Designing a nanobody against a RelE/StbE family toxin

The starting design is a nanobody that sits across the strands of its target, a RelE/StbE family mRNA interferase toxin from the Parcubacteria group.

Target sequence: MMRIFEGPRFEKGLARIPRSVQAKLASLLEILRGDPFDVRLHTKPLEEPLRGFFSFRIARDWRVLFRFLDSQEILLLGVKHRKDIYR

Starting nanobody: QVQLQESGGGLVQAGGSLRLSCTTSGFDIDDELLSWFRQAPGEEREFVGEIWGGRSSTRYADSVKGRFTISRDNAKNTFYLQMNSLKTEDTAVYYCARFGGGGWAPGSRSVYDPWGQGTQVTVSS

Numbering runs sequentially along each chain, without an antibody scheme. In the binder's CDR3, Trp104 nestles among target residues including Leu50, Leu65, Val79 and Ile85, while the neighbouring backbone hydrogen-bonds to the target's C-terminal stretch. CDR2 covers target Phe5, Leu69 and Leu75. Binder Glu32 and Glu50 form salt bridges with target Arg9 and Arg67, respectively.

Every structure and outcome here comes from computation, with nothing measured in an assay. Each set of changes is made to the working design, meaning the best binder so far, and carries forward only where stated.

1. Q: What happens with Glu50Trp in CDR2 and Tyr112Met in CDR3? A: The pair is predicted to be very harmful. Glu50 was paired with target Arg67, and Tyr112 grazed target Pro49 and Phe53. Tryptophan cannot supply that salt bridge, but the variant has no reliable placement, so the cause is uncertain.

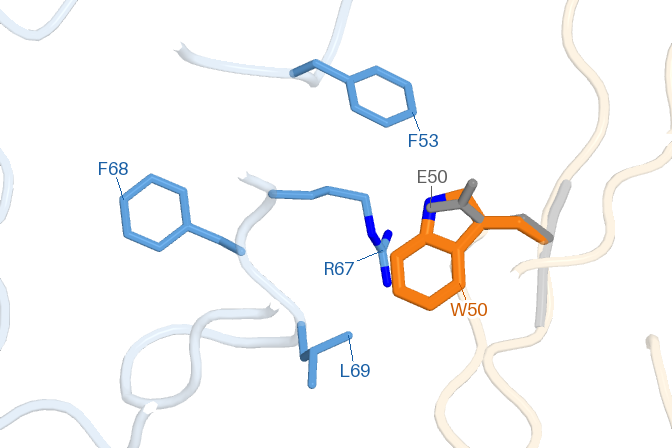
Glu50Trp is overlaid on the earlier pose, with the old side chain gray, the new one orange, and target Phe53, Arg67, Phe68 and Leu69 blue. The close-ups each come from a single predicted structure, whose polar contacts are dashed; the discussion ignores those that don't recur across predictions.

2. Q: How do Trp52Tyr in CDR2 and Val111Ala in CDR3 fare? A: This is expected to be a stronger binder and becomes the working design. Tyr52 gives up target Phe5 but keeps Leu69 and Leu75, while Ala111 still meets target Leu50. Binder Arg55 and Ser57 now reach target Leu69, and binder Arg59 bonds to target Arg51's backbone. The smaller side chains may let the loops settle closer.

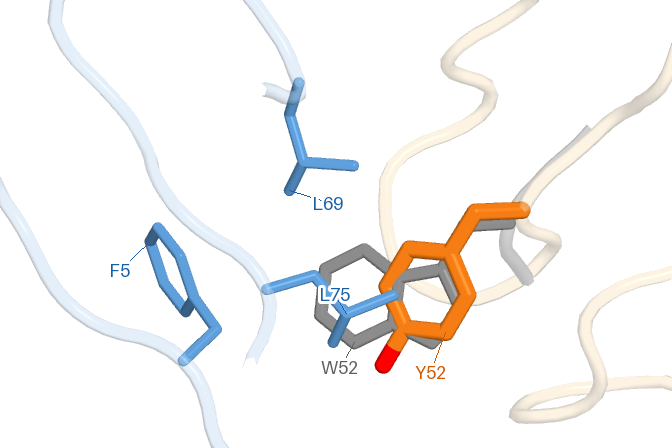
Trp52Tyr is shown with target Phe5, Leu69 and Leu75.

3. Q: What about Tyr52Glu with the CDR3 changes Ala105Trp and Gly107Asn? A: A much weaker binder is expected. Glu52 loses target Leu69, Trp105 trades target Tyr86 for Leu46, Ser55 and Ile85, and Asn107 loses glycine's backbone bond to target Glu48. Charge on a hydrophobic patch and bulk in the loop could both contribute.

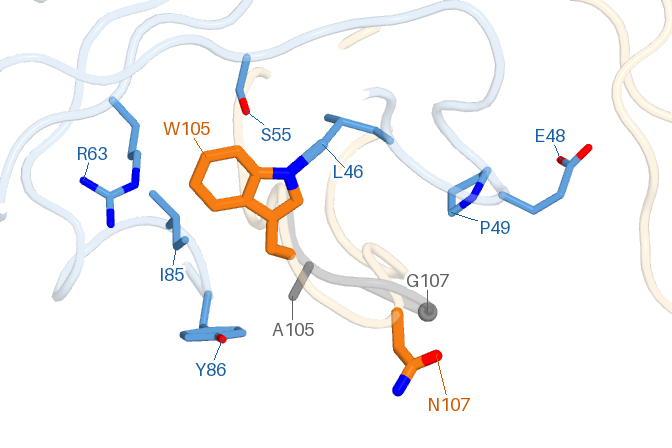
Ala105Trp and Gly107Asn appear with target Leu46, Glu48, Ser55, Ile85 and Tyr86.

4. Q: What follows from Glu50Tyr and Trp104Tyr? A: They are predicted to be very harmful, and no dependable pose emerges. The charge facing target Arg67 is gone, and tyrosine may underfill Trp104's pocket, though these effects cannot be separated.

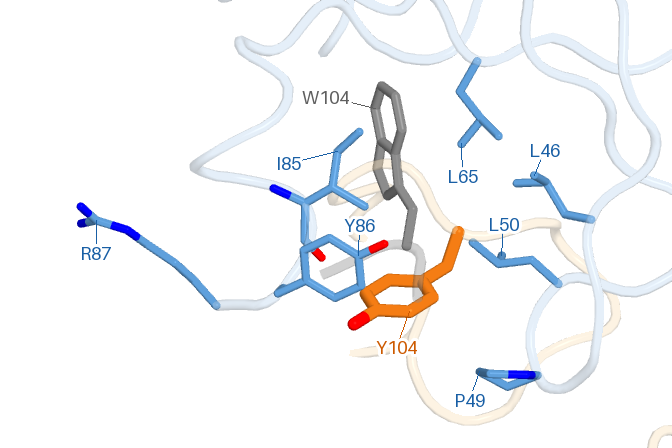
Trp104Tyr is overlaid on the earlier pose near target Leu50, Leu65 and Ile85.

5. Q: What do Arg59Asn in CDR2 and Gly103Ser in CDR3 do? A: They are predicted to be harmless, with no gain. Position 59 exchanges a hydrogen bond to target Arg51's backbone for one to Phe68's, and leaves the like-charged target Arg67. Ser103 keeps the backbone bond to target Arg87 and adds contact with Tyr86, while binder Ser57 loses its bond to target Leu69. The trades may cancel.

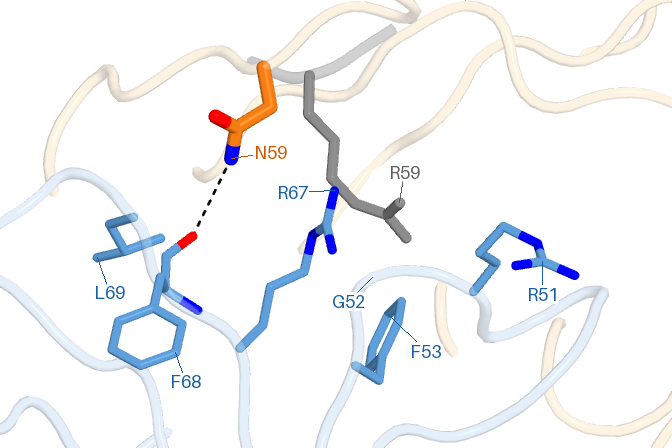
Arg59Asn is shown with target Arg51, Arg67 and Phe68.

6. Q: And Arg59Asn with Gly100Ser in CDR3? A: Predicted binding is about the same. Asn59 makes the same exchange, and binder Ser57 again loses its bond. Ser100 retains the hydrogen bond to target Arg9, which uses the binder's backbone and needs no particular side chain.

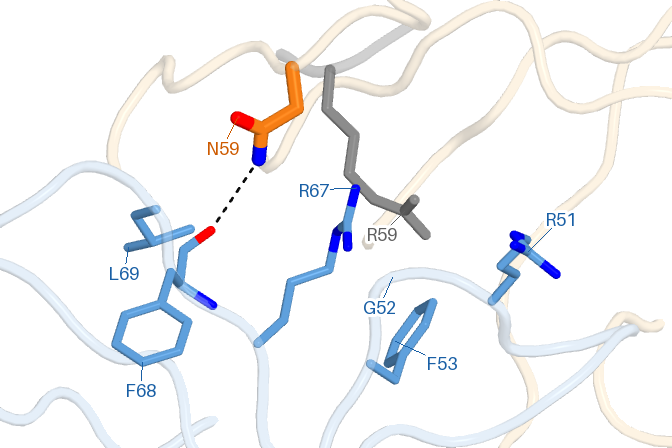
Arg59Asn appears beside target Arg51, Gly52, Arg67 and Phe68.

7. Q: How do Arg55Phe in CDR2 and Gly101Gln in CDR3 compare? A: The design is expected to be a much weaker binder. Phe55 keeps target Phe5 but loses Leu69. Gln101 keeps its bond to target Lys80 and leans on Arg9, yet CDR3 loses backbone bonds to target Arg9 and Glu48, suggesting a displaced loop.

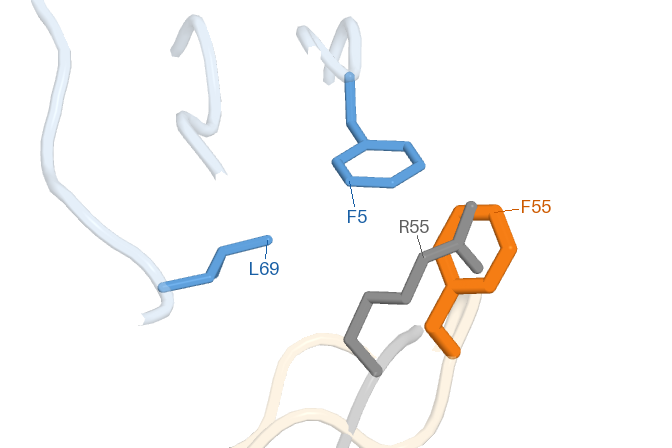
Arg55Phe is shown with target Phe5 and Leu69.

8. Q: What if Arg55Phe comes with Arg98Asp and Gly107Ser in CDR3? A: The combination is predicted to be very harmful. Phe55 keeps target Phe5 and Leu69, and Asp98 turns a like-charge encounter with target Arg9 into a salt bridge. However, Ser107 loses the backbone bond to target Glu48, and binder Arg59 slips off target Arg67. An attractive new charge pair does not guarantee a better design.

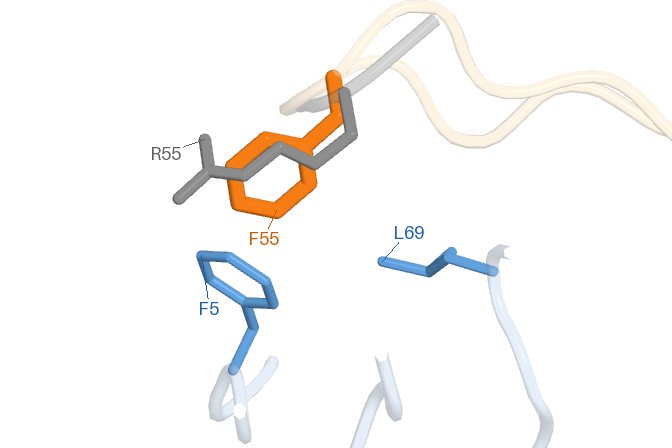
Target Phe5 and Leu69 are drawn beside Arg55Phe.

9. Q: What is the effect of Tyr52Met and Arg55Lys? A: A weaker binder is expected. Met52 still touches target Leu69 and Leu75. Lys55 keeps target Phe5, loses Leu69 and lies near the positive Arg3. The flexible replacements may cover this patch less well than a ring and a flat guanidinium group.

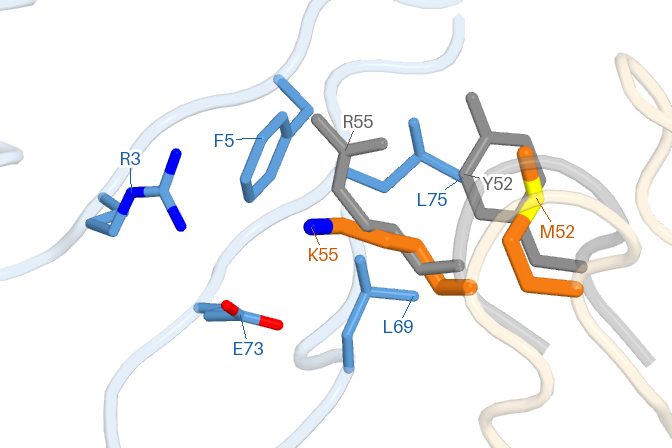
Arg55Lys and Tyr52Met appear with target Arg3, Phe5, Leu69, Glu73 and Leu75.

10. Q: Where do Thr58Leu in CDR2 and Gly103Ser lead? A: They are predicted to be harmless but no help. Thr58 only brushed target Arg67, and leucine finds no lasting partner. Ser103 preserves the backbone bond to target Arg87 and adds contacts with target Ile85 and Tyr86.

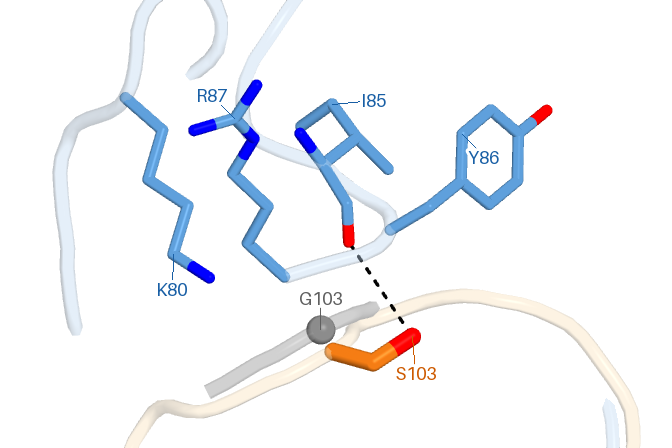
Gly103Ser is shown with target Lys80, Ile85, Tyr86 and Arg87.

11. Q: How does CDR3 take Gly100Thr, Gly101Pro and Ala105Gly? A: Binding is predicted to be much weaker. Thr100 and Pro101 rest against target Arg9 and Leu65, but the backbone bonds to target Arg9 and Lys80 disappear. Gly105 swaps contact with target Tyr86 for a backbone bond to Ile85. Branched threonine and rigid proline may restrict the loop's shape.

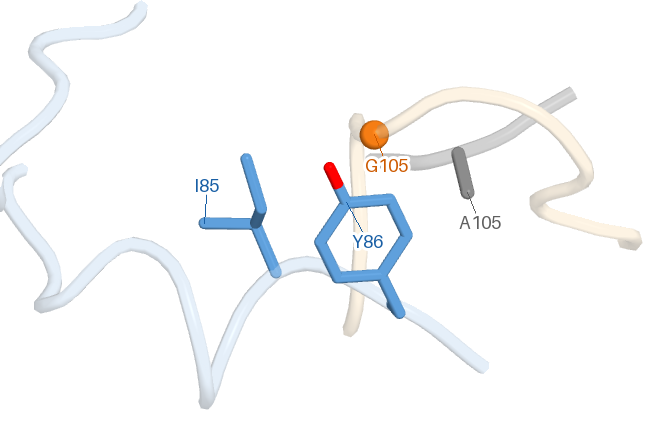
Ala105Gly appears beside target Ile85 and Tyr86.

12. Q: What comes of Pro106Lys and Tyr112Val in CDR3? A: Together they are predicted to be very harmful. Lys106 forms a salt bridge with target Glu47, where proline rested, but binder Gly107 loses its bond to target Glu48. Val112 no longer reaches target Pro49 and Leu50. Loop shape and hydrophobic cover may outweigh the added charge pair.

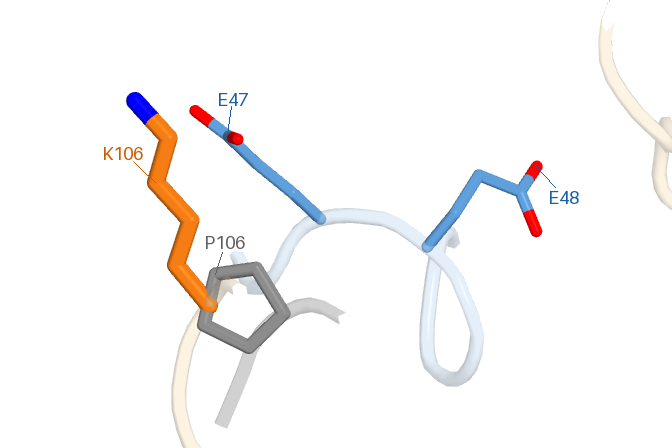
Pro106Lys is shown with target Glu47 and Glu48.

13. Q: What happens when Gly102Arg in CDR3 joins Arg59Asn and Gly100Ser? A: The set is predicted to be helpful, and all three enter the working design. Asn59 bonds to target Phe68's backbone, and Ser100 still bonds to target Arg9. Where Gly102 skimmed target Lys80, arginine lies against target Arg87, and binder Ser108 and Ala111 gain target Pro49. Only Gly102Arg distinguishes this from design 6, so it earns the credit in this setting.

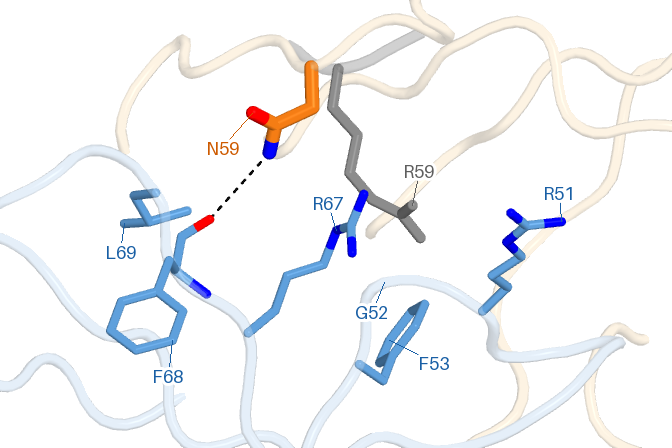
Arg59Asn is drawn with target Arg51, Arg67, Phe68 and Leu69.

14. Q: What about Asn59Arg with Arg102Asp? A: These are predicted to be harmless, without improving anything. Arg59 resumes its earlier contacts. Asp102 leaves target Arg87 and bonds through its backbone to target Lys80, while binder Gly103's bond and the new contacts with target Pro49 vanish. Position 102 apparently need not be positive.

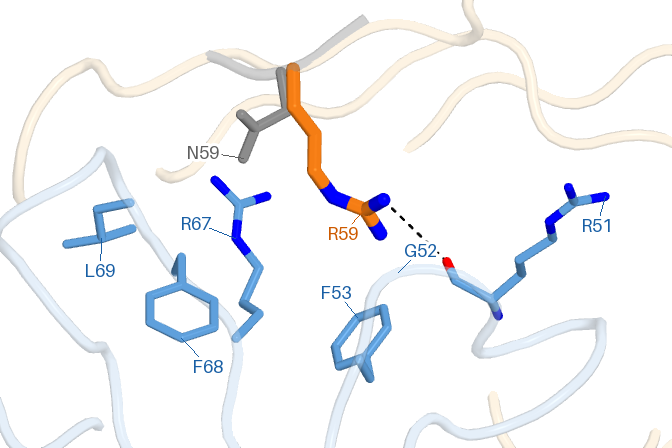
Asn59Arg appears with target Arg51, Gly52, Arg67 and Phe68.

15. Q: How do Glu50Arg and Gly103Ser fare? A: A much weaker binder is expected. Arg50 abandons the salt bridge with target Arg67 for contacts with target Arg51 and Phe53. Ser103 bonds to target Ile85 instead of Arg87. Since Gly103Ser was tolerated earlier, the charge reversal is the likelier cause, though it is not isolated.

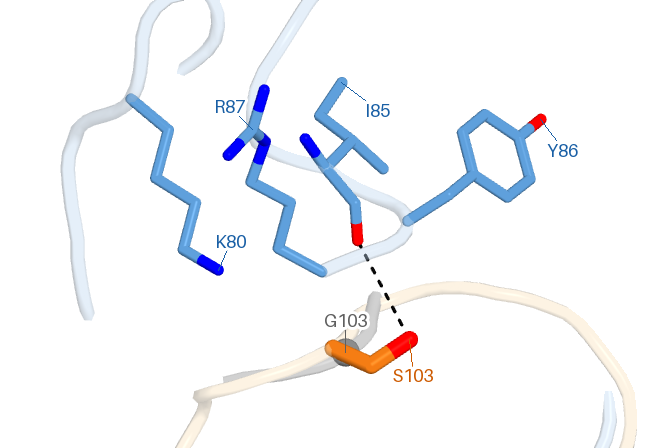
Gly103Ser is drawn beside target Ile85, Tyr86 and Arg87.

16. Q: What do Glu32Thr in CDR1 and Glu50Lys do? A: They are predicted to be very harmful, leaving the binder without a trustworthy placement. The glutamates were paired with target Arg9 and Arg67. Neutral threonine and positive lysine cannot replace those salt bridges, which plausibly explains the result.

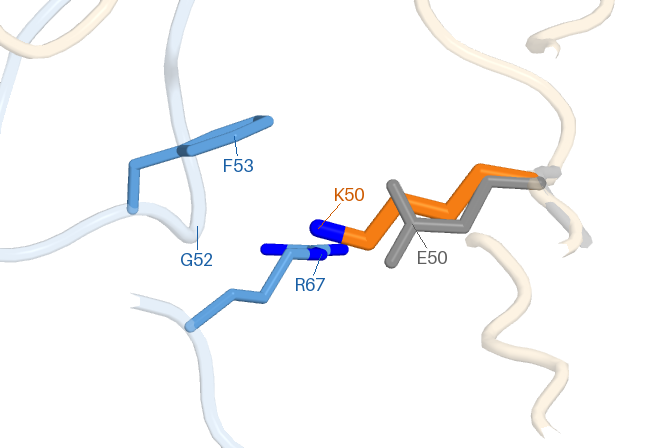
Glu50Lys is overlaid on the earlier pose near target Gly52, Phe53 and Arg67.

17. Q: What follows from Asp28Thr and Asp31Leu in CDR1? A: A stronger binder is expected, and this becomes the working design. Position 28 has no stable target contact before or after. Leu31 rests on target Pro8, as aspartate did, while binder Gly101 loses its bond to target Lys80. Leucine may suit proline's nonpolar ring better, but the contacts alone do not explain the gain.

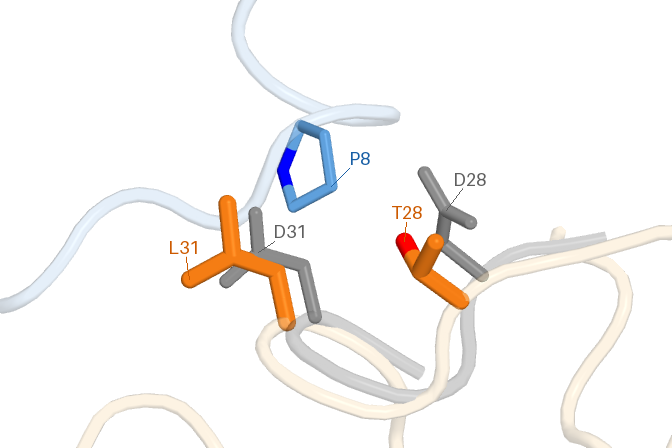
Asp31Leu and Asp28Thr are shown with target Pro8.

18. Q: How does CDR3 respond to Phe99Ile, Gly101Gln and Ala111Leu? A: The changes are predicted to be very harmful. Phe99 lay against target Leu50, Phe53, Leu65 and Leu77, Gly101 grazed target Arg9 and Lys80, and Ala111 met target Pro49 and Leu50. Losing the ring or crowding the loop could matter, but the new pose is too uncertain to tell.

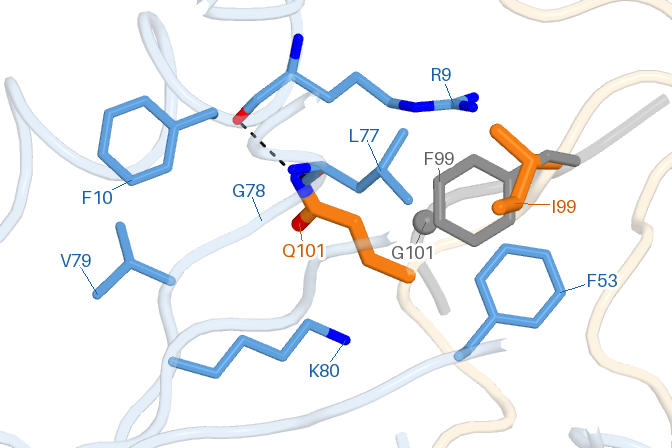
Phe99Ile and Gly101Gln appear with target Arg9, Phe53, Leu77 and Lys80.

19. Q: What is the effect of Gly103Val and Ala111Val? A: This is expected to be a much weaker binder. Val103 touches target Tyr86 and Arg87 but loses the backbone bond to the latter. Val111 keeps target Pro49 and Leu50, yet binder Leu31, Arg55 and Phe99 lose target Pro8, Leu69 and Leu50, respectively. The branched side chains may nudge the binder out of position.

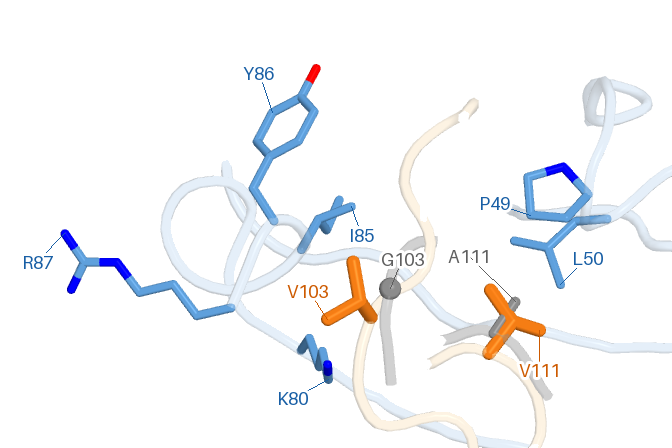
Gly103Val and Ala111Val are shown with target Pro49, Leu50, Tyr86 and Arg87.

The best overall is design 17, which carries Asp28Thr, Asp31Leu, Trp52Tyr, Arg59Asn, Gly100Ser, Gly102Arg and Val111Ala. Its interface is confidently modelled, and it is expected to be a much stronger binder than the start.

Final nanobody: QVQLQESGGGLVQAGGSLRLSCTTSGFTIDLELLSWFRQAPGEEREFVGEIYGGRSSTNYADSVKGRFTISRDNAKNTFYLQMNSLKTEDTAVYYCARFSGRGWAPGSRSAYDPWGQGTQVTVSS

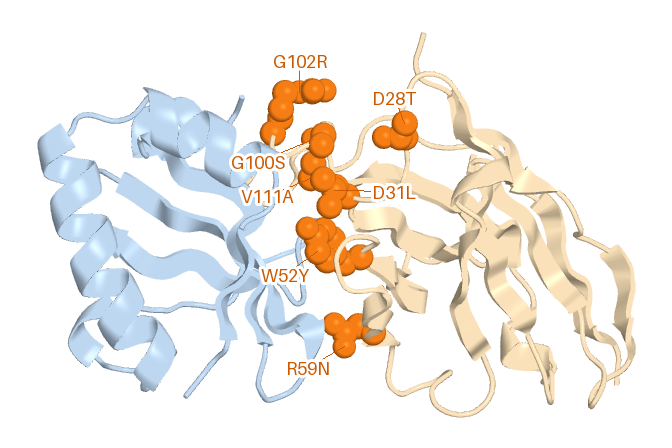
The final complex has the target in pale blue and the binder in pale orange, with side chains that differ from the start as orange spheres.

The predictions favor a hydrophobic core built from binder Trp104, Phe99 and Leu33, flanked by binder Glu32 and Glu50 facing target Arg9 and Arg67. They also favor binder Tyr52 and Arg55 over target Leu69, binder Leu31 beside target Pro8, and a small Ala111 with an aromatic Tyr112 around target Leu50. Because changes came in groups, most of these single-position preferences are inferences.

CDR3 appears to need its backbone close to the target, with glycine at binder positions 101 and 107, glycine or serine at 100 and 103, alanine at 105 and proline at 106. Binder positions 58, 59 and 102 are more forgiving, with arginine or aspartate workable at 102. The predictions disfavor designs that remove the acid at binder position 50, put charge at 52, shrink the core aromatics, or add bulk and new salt bridges at the expense of CDR3's backbone hydrogen bonds.